# Replacements in a nanobody against a DUF4286 domain-containing protein

The target was a DUF4286 domain-containing protein.

Target sequence: MDVIAYEVNLFVQQAILDEYRPWLDAHVRAMCALPGFLGAEWFERSDPAAADDEVVFCVHYRLTDEAALADYFRDHAAHMRADGVARFGDRFRADRRVLRSLARY

Starting nanobody, numbered sequentially along the chain: EVQLVESGGGLVQPGGSLTLSCAASGFTSDKIVYAWYRQAPGKKRELVAGVDFEGKTYYMDSVKGRFTISRDNAKNSVYLQMNSLRAEDTAVYYCAAVDLEGGYRWYWGQGTLVTVSS

Predicted complex (target, then binder):
């Protein structure tokens, strides 16, 4: 079973955090309702430290396999990204990783 | 090469109207979010309005009901209709865009000055 971790690092300006946190919570829940998503965990990154005026969140989404992630990119990603971008503009940015599970210990 | 070219700025009296236009070129997908930002002297640049590729719009509170963002996908253009203008709307207005299939990189126009003065 090729479980996929889709890691989204979000670099969020301090000034928008009060609005961004509840938005992100709702957004992660909506992501986890999509086909092929098994769940997610939301972290705040402490090291390396965020820039002075930012907070860094990391969301690890788990997906069933690479095909499920490809389906997400094809069918859903633009929609899921559009709301945050249109709402918050350049006051956050994202950096993404795709990881394939090789073993669990 | 992505380019955003703005037009329509100028001097207008309080209560007046202006339409800002932005012609976009060089994007390779149709999943573009457009936005208008503004920056007044001595203030931070702020997001005024955004429109996603499905036409959903967002506005800052102080412009709701007065400003309308729209897009014409056939012309690759985005507009900001500004009505009931106030002195506090005086700023340089920037067209901005991001291609959702090309990452989170924002592209910016040169800015156009809007001055609301009695």
């Amino acid at each position: 079973m090729d479980v996929i971790a889709y890691e989204v690092n979000l670099f969020v300006q301090q000034a928008i955090l009060d609005e961004y946190r509840p938005w992100l919570d709702a957004h992660v829940r909506a992501m986890c309702a999509l086909p092929g998503f098994l769940g997610a965990e939301w972290f705040e990154r402490s090291d390396p430290a965020a820039a002075d005026d930012e907070v860094v969140f990391c969301v690890h989404y788990r997906l069933t396999d690479e095909a499920a992630l490809a389906d997400y990119f094809r069918d859903h990603a633009a929609h899921m990204r559009a709301d945050g971008v249109a709402r918050f503009g350049d006051r956050f940015r994202a950096d993404r990783r795709v990881l394939r599970s090789l073993a669990r210990y | 090469e992505v380019q955003l070219v703005e037009s329509g700025g100028g001097l207008v009296q309080p209560g007046g109207s202006l339409t800002l236009s932005c012609a976009a070129s060089g994007f390779t997908s149709d999943k573009i979010v457009y936005a208008w930002y503004r920056q007044a002297p001595g203030k931070k640049r702020e997001l005024v309005a955004g429109v996603d590729f499905e036409g959903k719009t967002y506005y800052m509170d102080s412009v709701k009901g007065r400003f309308t963002i729209s897009r014409d996908n056939a012309k690759n253009s985005v507009y900001l209709q500004m009505n009931s203008l106030r002195a506090e709307d005086t700023a340089v207005y920037y067209c901005a865009a991001v291609d959702l299939e090309g990452g989170y990189r924002w592209y910016w126009g040169q800015g156009t000055l809007v001055t609301v003065s009695s």

All structures and changes in binding described here were computed, and none was measured.

(1) Y104F removed the hydroxyl from a binder CDR3 tyrosine that lay against target V85, F92, R93 and A94 and hydrogen-bonded to R96. The takeaway was that predicted binding held steady. The phenylalanine touched only target R96, suggesting that the tyrosine's broader contacts gave little net benefit. The starting nanobody remained the working design.

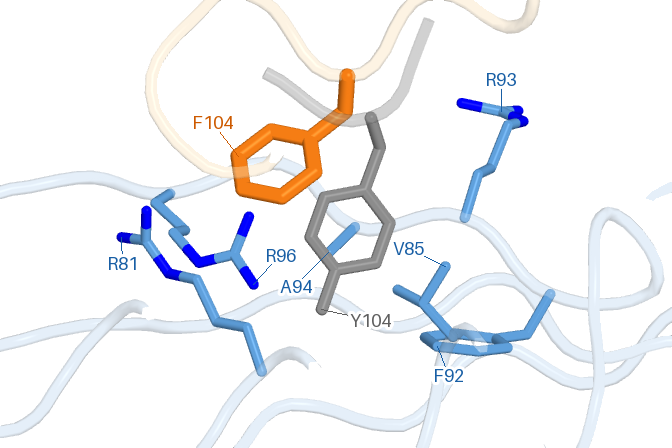
Y104F near target V85, F92, R93, A94 and R96, with the old side chain gray, the new one orange and target residues blue. In every panel, a dashed line is a polar contact in that particular model; the discussion ignores those that don't recur across predictions.

(2) L100Y put an aromatic ring in place of a CDR3 leucine that rested on target A82 and V85. Applied to this binder, it yielded a far looser predicted interaction. The mutant could not be placed reliably on the target, possibly because the ring was too large to fit against the helix. L100 was retained.

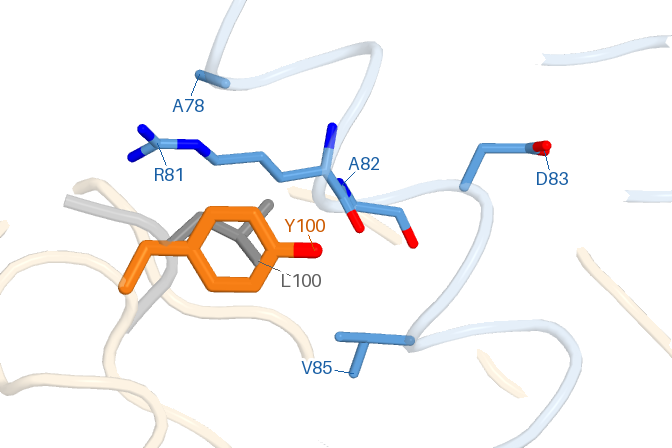
L100Y beside target A78, R81, A82 and V85.

(3) Y104D exchanged the tyrosine contacting target V85, F92, R93, A94 and R96 for a short acidic residue. In this mutant, predicted target binding was enhanced. The ring's contacts gave way to a salt bridge with target R96, so pairing with that charge was probably worth more than aromatic packing. Y104D entered the working design.

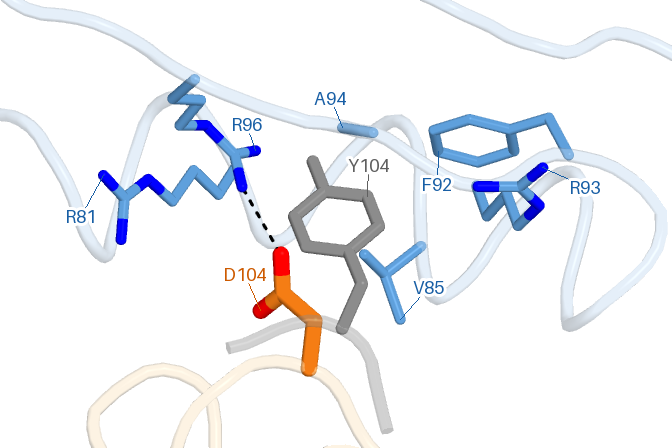
Y104D with target V85, F92, R93, A94 and R96.

(4) G50R added a long, positive side chain at a CDR2 glycine that only grazed target A86. The modelled interaction lost much of its strength against the working design. No dependable bound arrangement emerged. The glycine may have allowed a close approach to the target helix that arginine obstructed, and it was kept.

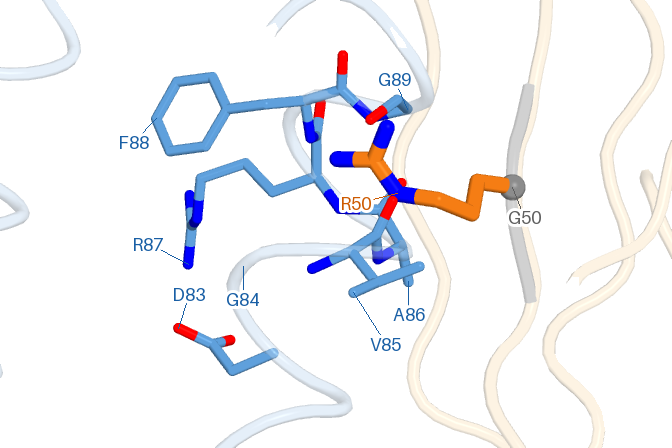
G50R overlaid on the earlier design's pose, near target D83, A86, R87 and F88.

(5) G50W placed a bulky, uncharged ring system at the same glycine next to target A86. The result was that predicted binding deteriorated sharply. The geometry of the complex was again uncertain. Similar losses with charged and neutral side chains pointed to a lack of room, and G50 stayed.

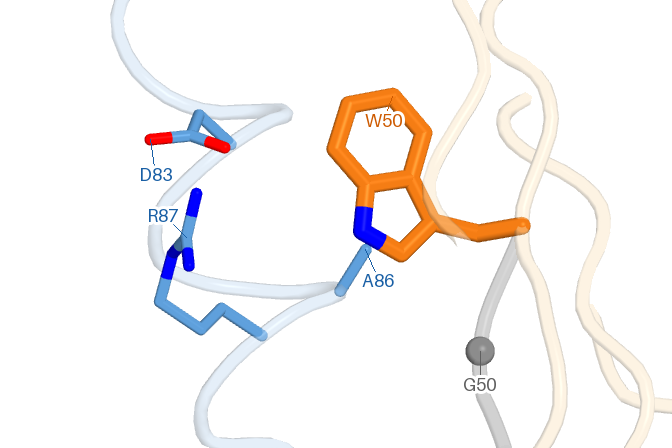
G50W beside target D83, A86 and R87.

(6) Y58N shortened a CDR2 tyrosine that hydrogen-bonded to target D83 and leaned on A86 and R87. The replacement yielded what was predicted to be a looser binder. Asparagine still touched target R87 but lost D83 and A86, presumably because it lacked the reach of the ring and its hydroxyl. It was not carried forward.

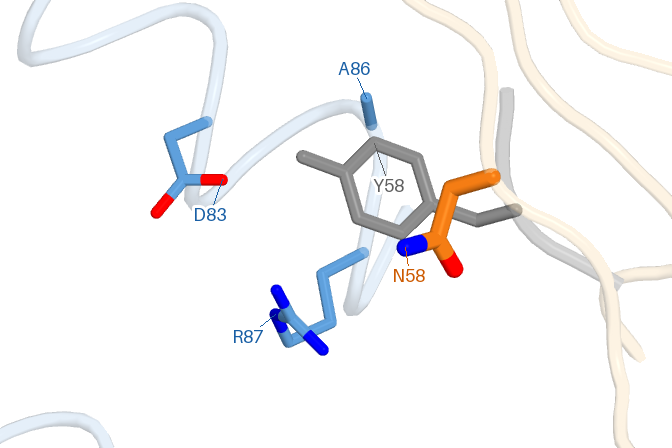
Y58N with target D83, A86 and R87.

(7) Y58L substituted a purely hydrophobic side chain for the same tyrosine at target D83, A86 and R87. In this mutant, computed binding was greatly diminished. Its contacts could not be assigned with confidence. Leucine cannot supply the hydrogen bond to target D83, and hydrophobicity alone appeared insufficient, so Y58 remained.

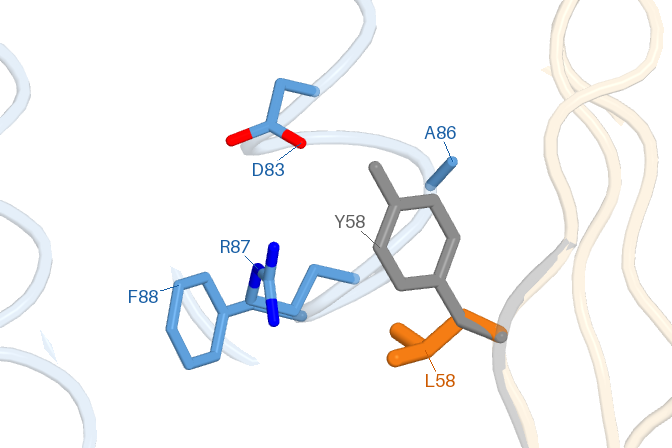
Y58L superimposed on the earlier design's pose, with target D83, A86, R87 and F88.

(8) D52L replaced a CDR2 aspartate touching target A82 with a somewhat larger, nonpolar residue. The predicted interaction was much weaker than that of the working design. There was no trustworthy placement to explain the loss, although leucine's forked end may have fitted poorly so near the helix. The mutant was set aside.

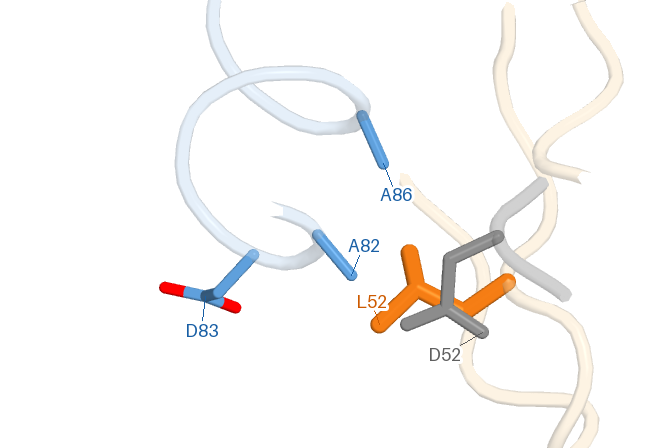
D52L near target A82, D83 and A86.

(9) K31W introduced an indole ring at a CDR1 lysine that contacted target A78. The upshot was that predicted binding deteriorated. Tryptophan reached only that same alanine, while binder D52 lost contact with target A82. The added bulk may have shifted the neighbouring loop without gaining a new partner. K31 was retained.

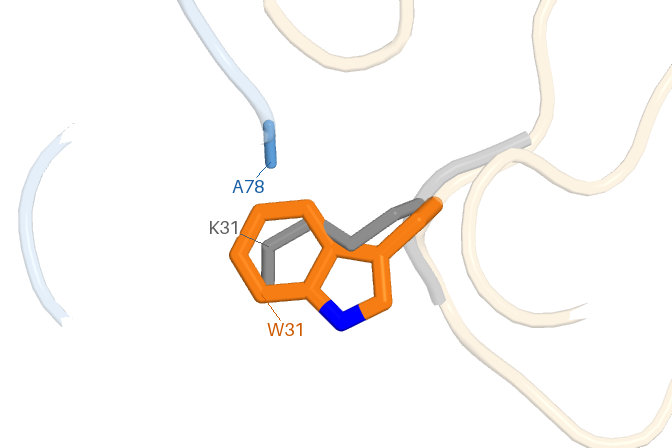
K31W next to target A78.

(10) L100V trimmed the CDR3 leucine, which in the working design touched target A78, A82 and V85. It yielded a binder predicted to be about equivalent. Valine kept those contacts, its backbone hydrogen-bonded to target R81, and binder D104 gained a hydrogen bond to the target A94 backbone. However, binder D52 and F53 lost contact with target A82 and H79, respectively. These changes may have cancelled, and leucine stayed.

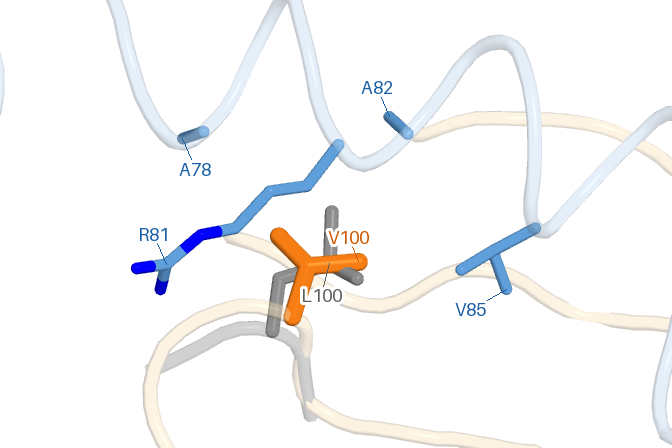
L100V among target A78, R81, A82 and V85.

(11) E54L removed the charge from a CDR2 glutamate that hydrogen-bonded to target H79. In this mutant, predicted binding was preserved. Leucine lay against the histidine instead, and binder V33 lost contact with target A82. Nonpolar packing apparently made up for the hydrogen bond without offering an advantage. The working design was unchanged.

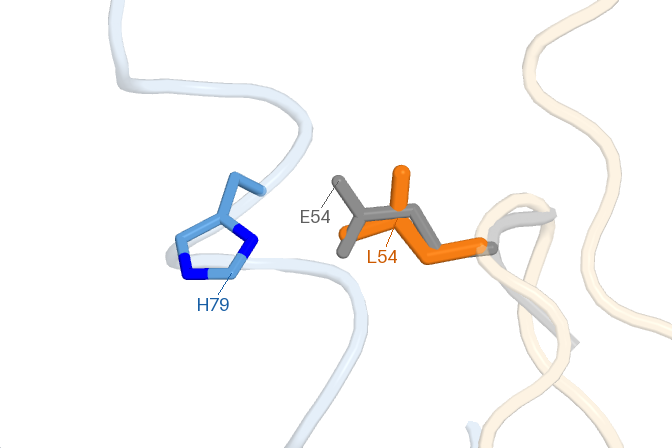
E54L beside target H79.

(12) L100K brought a positive charge to the leucine position facing target A78, A82 and V85. The modelled interaction fell far short of the working design in strength. No reliable binding geometry was obtained. Burying a charge on this nonpolar patch, close to target R81, was probably costly, and the replacement was dropped.

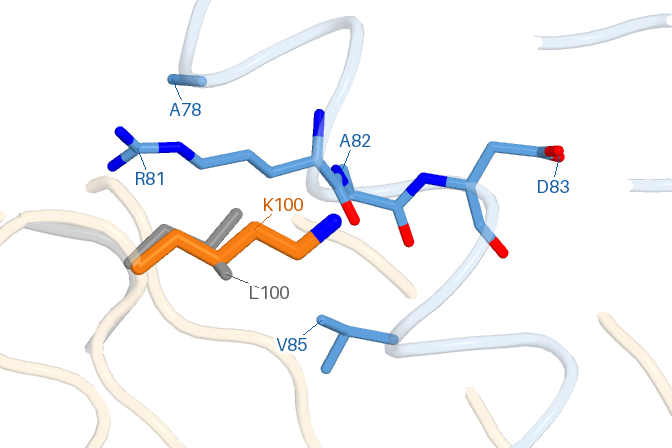
L100K laid over the earlier design's pose, near target A78, R81, A82 and V85.

(13) D104E added one methylene to the binder aspartate paired with target R96. The takeaway was that computed binding held steady. Glutamate kept the salt bridge; elsewhere, binder E54 gained packing against target H79 and binder L47 lost contact with target R91. Charge seemed to matter more than length at this position. D104 was kept.

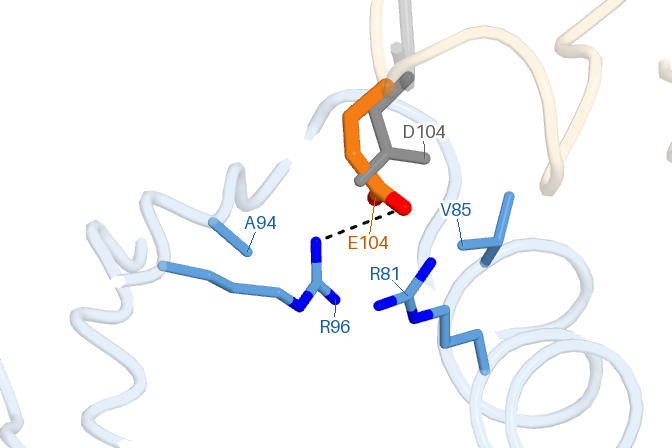
D104E with target R81, V85, A94 and R96.

(14) Y58R put arginine in place of the tyrosine that bonded to target D83 and covered A86 and R87. In this mutant, predicted binding was severely diminished. Arginine still touched A86 and R87, but lost the D83 hydrogen bond and brought its charge close to R87, a likely source of repulsion. Binder L47 parted from target F88 and R91, and binder D52 from target A82. New contacts from binder V98 to target V85 and from the binder L100 backbone to target R81 evidently did not compensate. Y58 stayed.

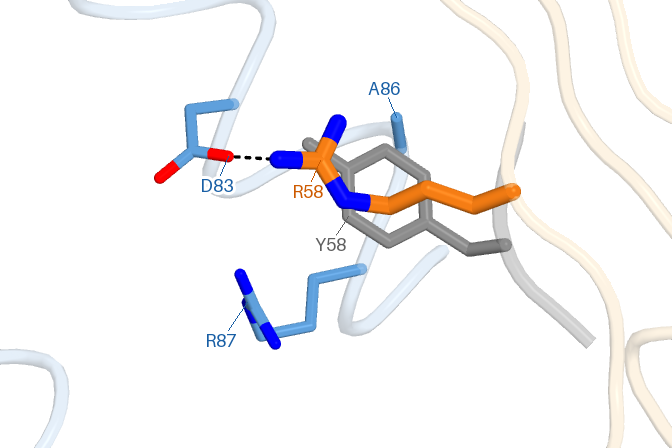
Y58R near target D83, A86 and R87.

(15) D52T exchanged the aspartate against target A82 for a small, neutral, polar residue. The predicted interaction gained strength over the working design. Threonine kept the A82 contact, while binder E54 and V98 gained packing against target H79 and V85, respectively. Removing a negative charge near target D83 while staying compact and polar may have let the binder settle more closely. D52T joined Y104D in the working design.

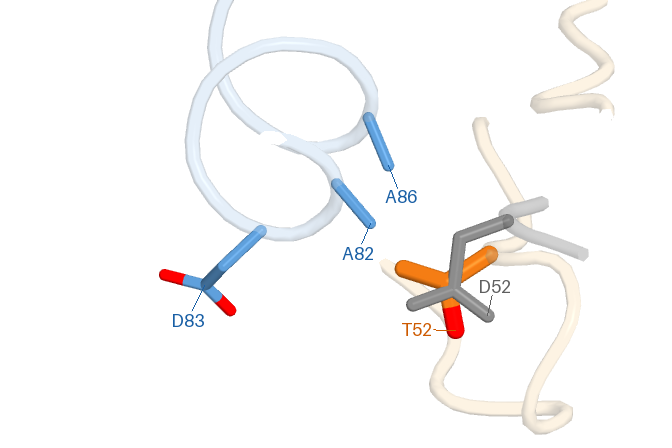
D52T beside target A82, D83 and A86.

(16) V98F enlarged a CDR3 valine that now touched target V85. Applied to this binder, it yielded a tighter predicted complex. Phenylalanine contacted the same residue and perhaps filled the space around it more fully. Binder K56 was no longer close to the like charge of target R87, although binder Y37 lost its hydrogen bond to the target D90 side chain. V98F was carried forward.

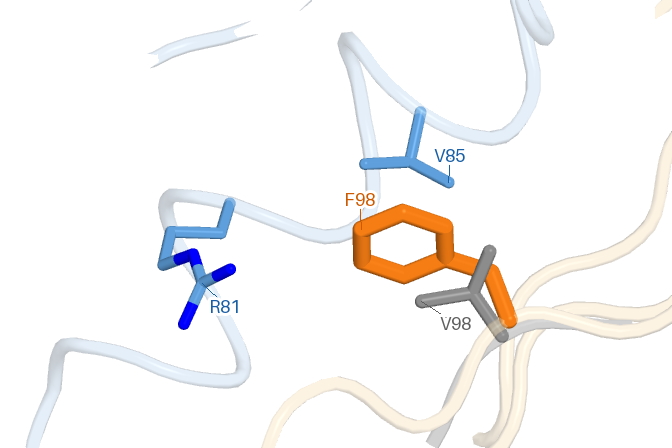
V98F with target R81 and V85.

(17) T52K placed a long, positive side chain where threonine rested on target A82. In this mutant, predicted binding was diminished. Lysine touched target A82 and A86 and formed a salt bridge with D83, but binder K56 lost its own bridge to that residue. The two lysines appeared to compete for one partner, and T52 was retained.

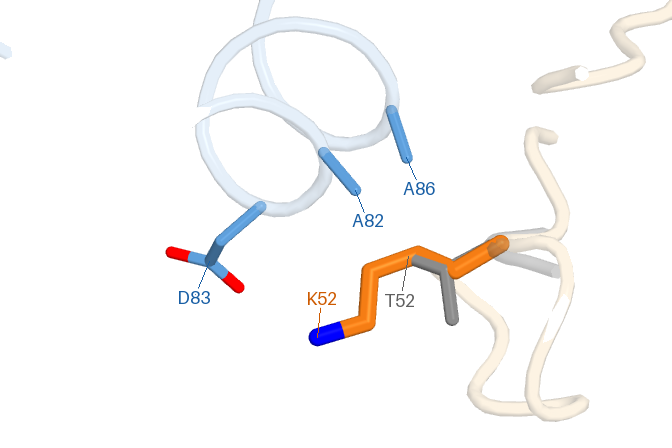
T52K near target A82, D83 and A86.

The best design overall carried D52T, V98F and Y104D. It was predicted to bind far better than the starting nanobody, and its interface was modelled with confidence.

Final sequence: EVQLVESGGGLVQPGGSLTLSCAASGFTSDKIVYAWYRQAPGKKRELVAGVTFEGKTYYMDSVKGRFTISRDNAKNSVYLQMNSLRAEDTAVYYCAAFDLEGGDRWYWGQGTLVTVSS

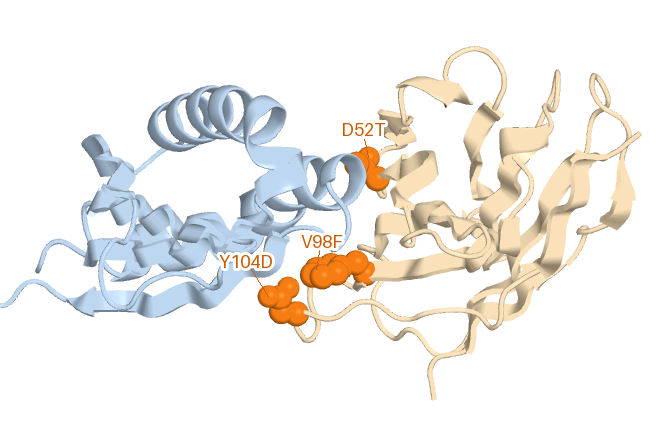
The whole final complex, with the target pale blue, the binder pale orange and side chains that differ from the start as orange spheres.

The predictions favored a binder that covered the helical face formed by target A78, A82, V85 and A86 with well-fitted hydrophobic side chains, here V33, F53, F98 and L100. On the binder, phenylalanine was preferred to valine at 98, while leucine and valine served about equally at 100. CDR2 did best with glycine at 50, a compact, neutral threonine at 52, and tyrosine at 58, which combined packing with a hydrogen bond to target D83. Binder position 54 accepted either glutamate or leucine against target H79.

Around this patch, the favored design matched the target's charges. Binder K56 paired with target D83, and framework R45 with target D90, which also contacted binder Y37, W106 and W108; binder L47 rested on target F88. None of these positions was varied, so their importance was untested. An acidic residue was favored at binder 104, although its salt bridge to target R96 was absent from the final model, leaving that explanation tentative.

The predictions disfavored large side chains at binder 50, leucine or lysine at 52, tyrosine or lysine at 100, and tryptophan at 31. They also disfavored every replacement tried for Y58, including one that set a positive charge beside target R87.